# Side-chain changes in a minibinder against a bacterial RelE/ParE family toxin

Target (type II toxin-antitoxin system RelE/ParE family toxin): MTYRLEFTARSKAQLGKLPKNAQVRLAERIAALADDPRPPGSRKIKGHSDCYRIRWGDYRIVYTIVDKDLVVLVVCAGHRREVYERLASMEPTIRQLRREELD

Starting binder (68 residues): DKKRLRKLLKKLKKRRRKLNRRINRLEKQFKKARGDPVKGKKIAQKLQITKRKSFRASARIKVVRIMQ

This is the structural model for those sequences.
């Protein structure tokens, strides 16, 4: 079963700002989400609709899963100190984007 | 730093091209195996695996391009 990977504009910008070693490692892990959106080492984020995170070192990638449409939407990325605040600020955006993927 | 991502991108594109050529060969073999259900099933299994690998290579290419 294979998922389509989609990215918010914000997540694209944030991914490009990560240190290069984190970019290389996280690129592999993000791509693997297309085969398994809930891999070992992922963690569901409480209080957010089907949001999960994967990590490398101090850096996190937050994504939501739309199983009905086989979509993984990468929402935001960043340092562990910042990324959950970024997710909280994006909740209305995530809800709208999930609705658009369903349509 | 940029070199590392560009080198990875080149490697992934080469891998995807090889996988797509193999997909084309397997599709031809599958057509030739009509009338032989055992052989056809084996080829179909290889074809599914190879298509998934090609899709995974395309997913990696997409992510690396975003990070550049």
């Amino acid at each position: 079963m294979t998922y389509r990977l989609e990215f918010t504009a914000r997540s694209k910008a944030q991914l490009g700002k990560l240190p290069k070693n984190a970019q290389v490692r996280l690129a592999e892990r993000i791509a693997a989400l297309a085969d398994d959106p809930r891999p070992p080492g992922s963690r569901k984020i409480k209080g957010h609709s089907d949001c999960y995170r994967i990590r490398w070192g101090d850096y996190r990638i937050v994504y939501t899963i739309v199983d009905k449409d086989l979509v993984v939407l990468v929402v935001c990325a960043g340092h562990r100190r910042e990324v959950y605040e970024r997710l909280a600020s994006m909740e209305p955006t995530i809800r709208q984007l999930r609705r658009e993927e369903l349509d | 730093d940029k070199k590392r991502l560009r080198k990875l991108l080149k490697k992934l594109k080469k891998r995807r091209r090889k996988l797509n050529r193999r997909i084309n060969r397997l599709e031809k073999q599958f057509k030739k195996a009509r009338g032989d259900p055992v052989k056809g099933k084996k080829i179909a299994q290889k074809l599914q695996i190879t298509k998934r690998k090609s899709f995974r290579a395309s997913a990696r290419i997409k992510v690396v391009r975003i990070m550049q």

The site comprised the target's N-terminal loop (T2, Y3), the following strand (R4 to F7) and a helical surface extending from K12 to D35. The binder engaged it mainly through helix 2, between F55 and M67. No experimental measurements were involved, and all structures and binding effects were computational predictions.

Each design was compared with the working design, the best obtained up to that point. Mutations always refer to the binder.

## Helix 2 near the target's N terminus and D35

R56→V was predicted to weaken binding. The arginine had lain against target A31 and A32 and formed a salt bridge with D35, whereas the variant could not be placed reliably on the target. Valine cannot pair with aspartate, and the starting interface may have depended on the arginine's contacts.

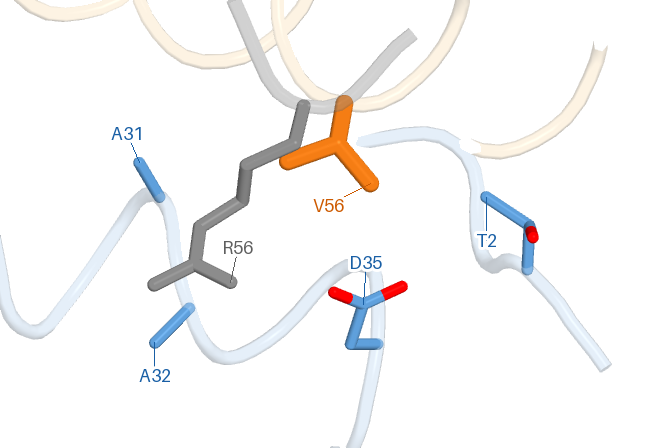
R56→V near target T2, A31, A32 and D35, with the old side chain in gray, the new one in orange and target residues in blue. Throughout, dashed lines are the polar contacts of just the one model drawn; the description keeps to bonds found in a majority of the models.

The predicted effect of R52→Y was negative. Binder R52 had only grazed target T2 and D35, yet the tyrosine variant had no dependable binding mode. Such marginal contacts did not explain the result, although a positive charge near D35 may have been useful.

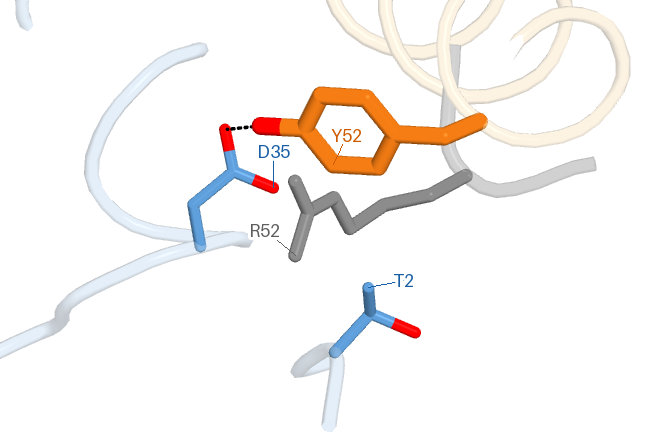
R52→Y beside target T2 and D35.

F55→Y was predicted to be advantageous and gave a new working design. The phenylalanine had rested on target T2 and Y3. Tyrosine stayed against T2 and formed a hydrogen bond to the backbone of Y3, suggesting that its hydroxyl supplied a polar anchor while the ring continued to cover the loop.

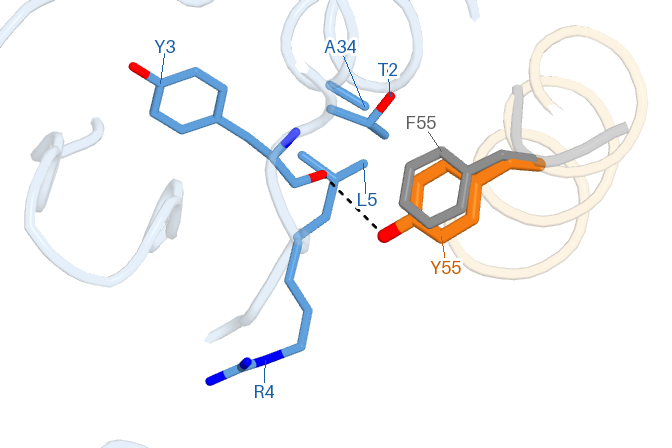
F55→Y with target T2, Y3, R4, L5 and A34.

With A59→Q, predicted binding was reduced. The alanine had contacted target A31, while glutamine reached target L5 instead. Elsewhere, binder L5 met target V24 and binder V63 met A31, but binder R60 stopped packing against E28. The longer, polar side chain may have disturbed a close fit between the helices.

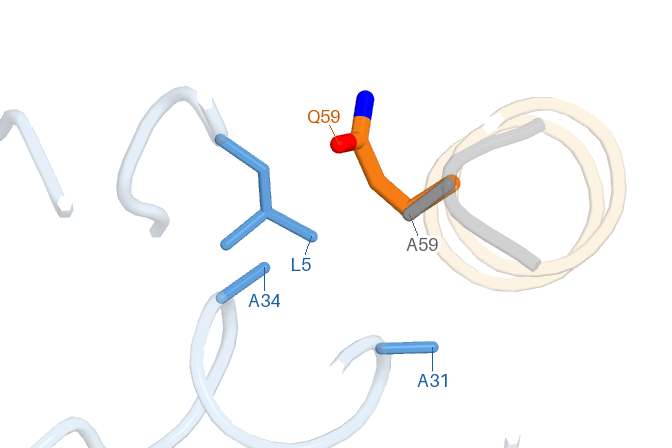
A59→Q among target L5, A31 and A34.

## The C-terminal part of helix 2 and the start of helix 1

R60→F outperformed the working design in silico by a wide margin and was carried forward. Arginine had lain across target E28 and A31, forming a salt bridge with E28. Phenylalanine gave up the ion pair, kept the packing and extended it to A27. Covering this alanine-rich surface may have mattered more than pairing charges.

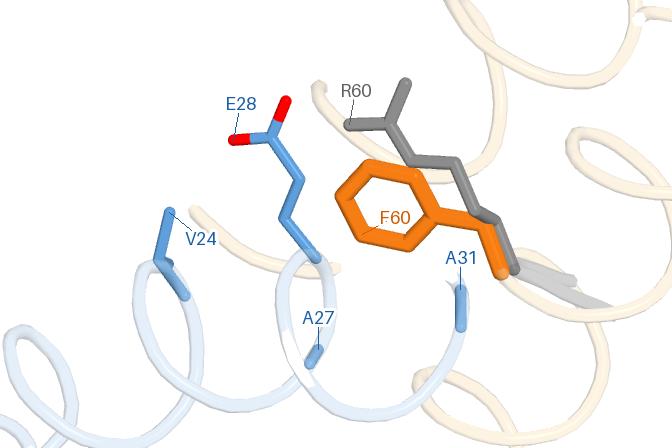
R60→F over target V24, A27, E28 and A31.

M67→K was predicted to be highly damaging. Methionine had fitted against target L15, Q23 and A27, and with lysine no reliable complex emerged. The side chains are similar in length, so the likely difficulty was placing a charge in a largely nonpolar spot.

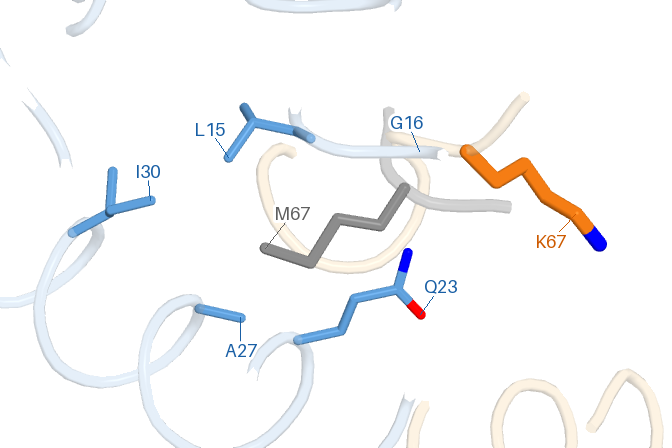
M67→K, with the variant overlaid on the earlier design's pose, near target L15, G16, Q23, A27 and I30.

In binder helix 1, R4→K left predicted binding essentially unchanged, and arginine was retained. The arginine had hydrogen-bonded to target N21, whereas lysine made no persistent contact with the target. That bond appeared to contribute little.

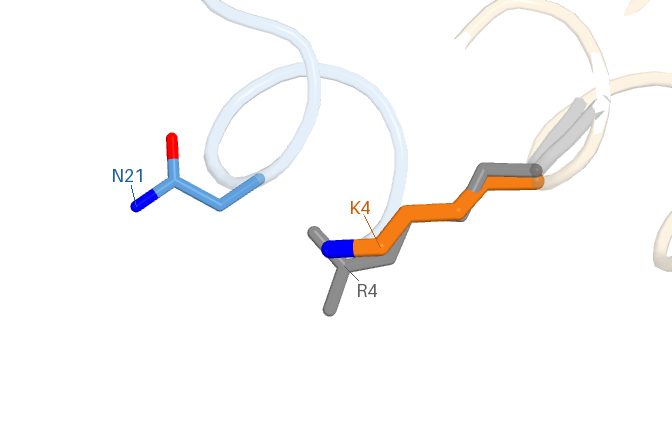
Binder R4→K next to target N21.

F60→E was predicted to be tolerated, performing about as well as the working design, which kept F60. Like phenylalanine, glutamate lay against target A27, E28 and A31, despite sharing the charge of E28. Binder L5 also gained contact with target Q23, and binder M67 with L26. The earlier benefit therefore seemed not to require an aromatic ring, and may have come from reaching A27 or from removing the arginine.

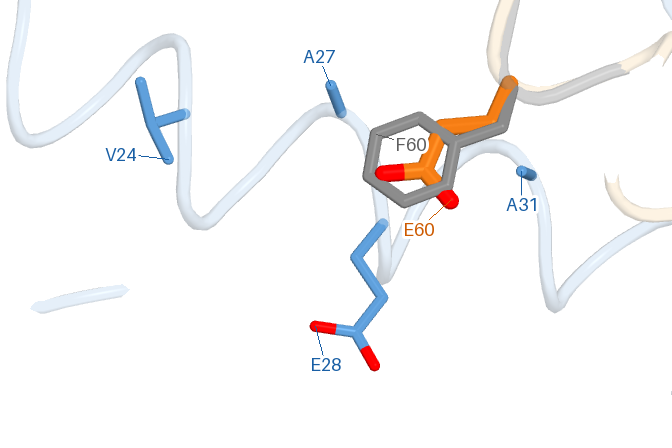
F60→E over target V24, A27, E28 and A31.

The predicted effect of K62→I was strongly negative. Lysine had donated a hydrogen bond to the backbone of target L5 and lain along F7, while isoleucine maintained no contact with the target. Shorter, branched and lacking a side-chain donor, it probably could neither reach the strand nor satisfy its backbone.

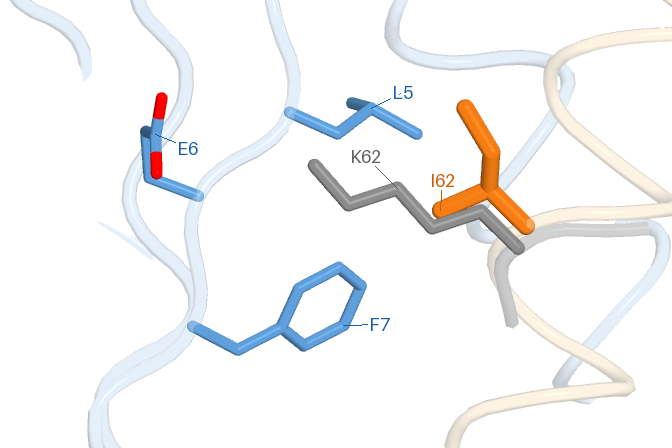
K62→I beside target L5, E6 and F7.

M67→N was predicted to weaken binding severely. The methionine's contacts with target L15, Q23 and A27 gave way to an uncertain binding mode. Because neutral asparagine fared poorly, as lysine had, charge alone was an insufficient explanation. The position more plausibly needed a long, nonpolar side chain.

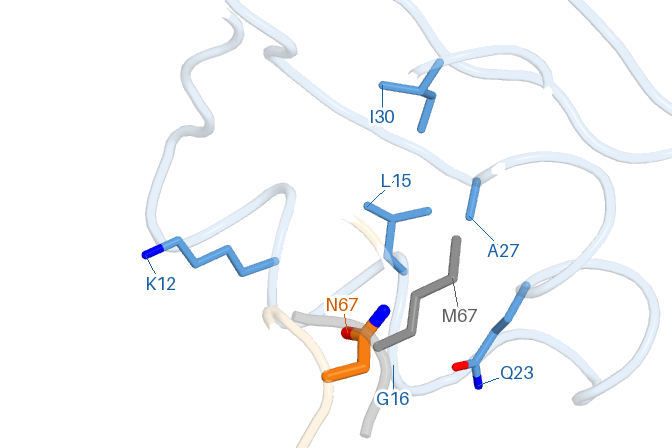
M67→N among target K12, L15, G16, Q23, A27 and I30.

V63→Y underperformed markedly in silico. Valine had sat against target A27 and I30, but the tyrosine variant could not be positioned with confidence. A large ring probably did not fit where the helices approached so closely.

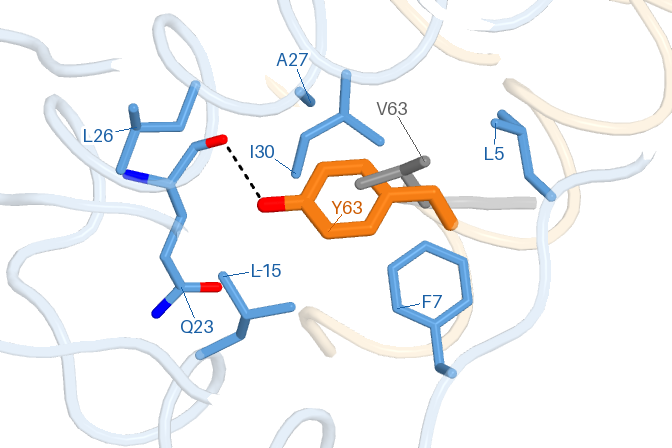
V63→Y surrounded by target L5, F7, L15, Q23, L26, A27 and I30.

## Helix 1 and the contact face of helix 2

Binder R4→Y was predicted to strengthen binding and entered the working design. In place of arginine's hydrogen bond to target N21, tyrosine packed against target K20 and V24 and hydrogen-bonded to Q23. Binder K2 also acquired a hydrogen bond to the backbone of target G16. A ring with a polar tip appeared to suit this mixed surface, seating the binder's N terminus in a way that neither arginine nor lysine had.

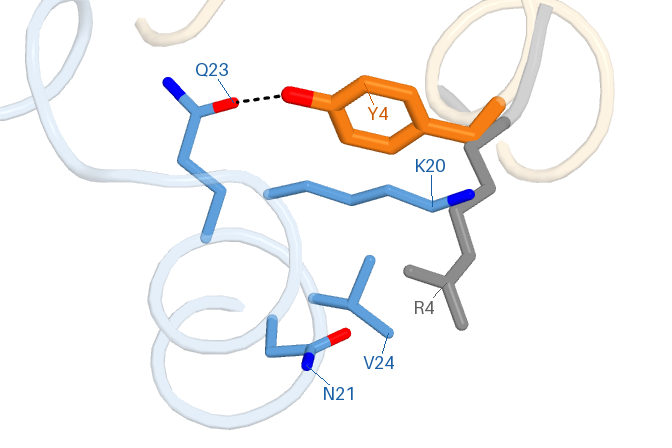
Binder R4→Y with target K20, N21, Q23 and V24.

Predicted binding was greatly reduced by F60→P. Phenylalanine had covered target A27, E28 and A31, and the proline variant yielded no trustworthy placement. Since glutamate had been tolerated here, the likely cause lay in the backbone: proline lacks an amide hydrogen and tends to bend a helix.

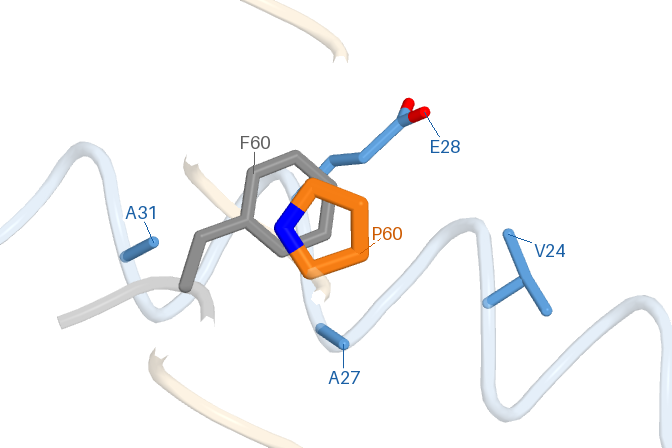
F60→P over target V24, A27, E28 and A31.

For Y4→W, the predicted effect was strongly negative. Tryptophan kept the tyrosine's packing against target K20 and V24 and still touched Q23, but no longer hydrogen-bonded to it. A salt bridge between binder K62 and target E6 appeared without offsetting the change. The missing hydroxyl or the bulkier ring may have been responsible, though the contacts did not fully account for so large a decline.

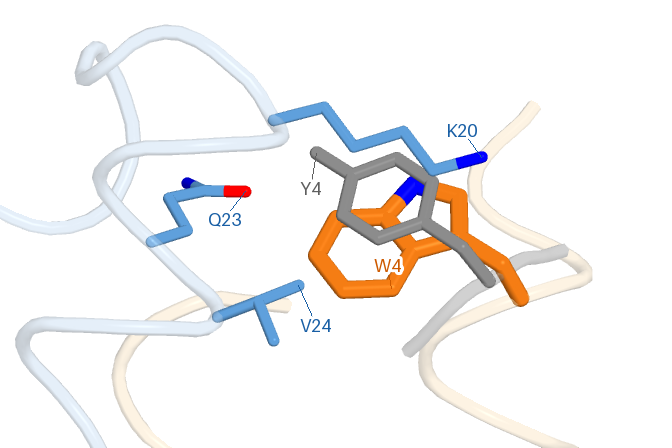
Y4→W against target K20, Q23 and V24.

V63→A was predicted to be tolerated, with no clear gain or loss, so valine remained. Alanine preserved the contacts with target A27 and I30, and binder M67 additionally reached L26. Taken with the tyrosine result, this suggested that position 63 had room to shrink but not to take a large ring.

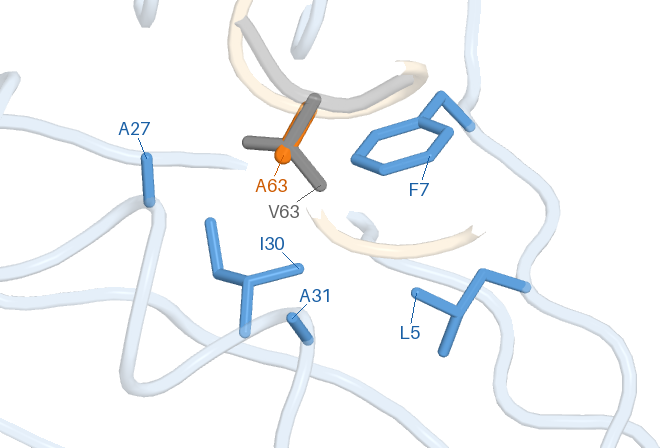
V63→A among target L5, F7, A27, I30 and A31.

R56→V, now made alongside Y4, Y55 and F60, was predicted to be advantageous and was kept. In this background, arginine's only contact had been the salt bridge to target D35, whereas valine packed against A31 and D35. Binder R52 paired with D35 in the resulting complex. The same mutation had been predicted to harm the starting design, so the intervening changes may have secured the interface enough for compact packing to outweigh the lost ion pair. No single one of them could be credited with the reversal.

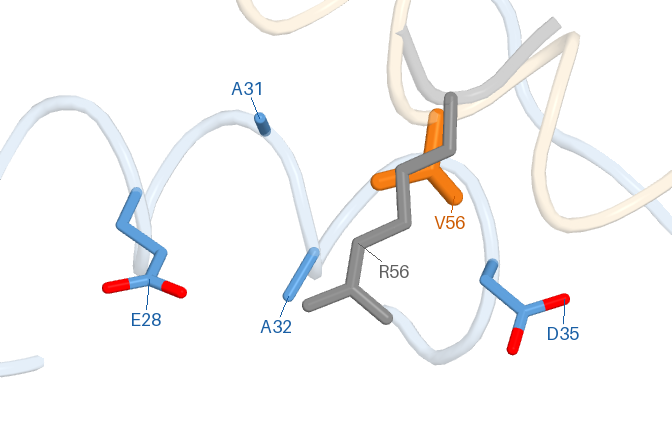
R56→V with target E28, A31, A32 and D35.

## The complete interface

The best design overall combined R4→Y, F55→Y, R56→V and R60→F. It far outperformed the starting binder in silico, and its interface was modelled with confidence.

Final binder: DKKYLRKLLKKLKKRRRKLNRRINRLEKQFKKARGDPVKGKKIAQKLQITKRKSYVASAFIKVVRIMQ

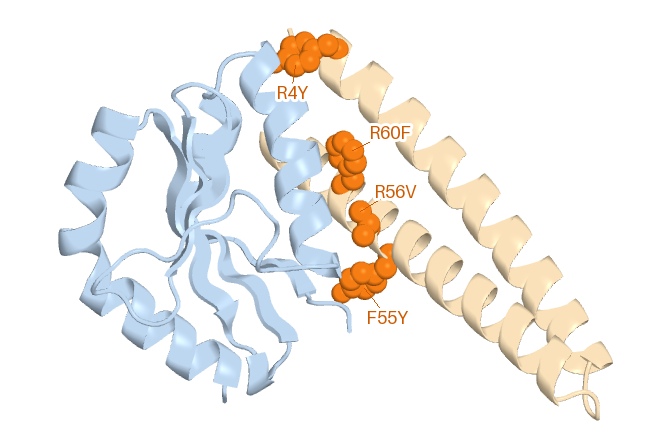
The whole final complex, with the target in pale blue, the binder in pale orange and side chains that differ from the start as orange spheres.

The predictions favored a closely fitting helix 2 with a largely nonpolar contact face. Binder M67 covered target L15, Q23 and A27, next to I66, which was never varied and met target F7, K12 and L15. Small side chains suited the closest approaches: alanine at position 59, and valine or alanine at 63. Position 60 accepted phenylalanine or glutamate over target A27, E28 and A31, while valine at 56 was favored only in the improved background.

Around this core, the predictions favored side chains that combined packing with hydrogen bonding: binder Y55 to the backbone of target Y3, K62 to the backbone of target L5, and Y4 to target Q23. Arginine, opposite target D35, was preferred to tyrosine at 52. The changes to avoid, by the same predictions, were lysine or asparagine at 67, a large ring at 63, glutamine at 59, isoleucine at 62, proline at 60 and tryptophan at 4.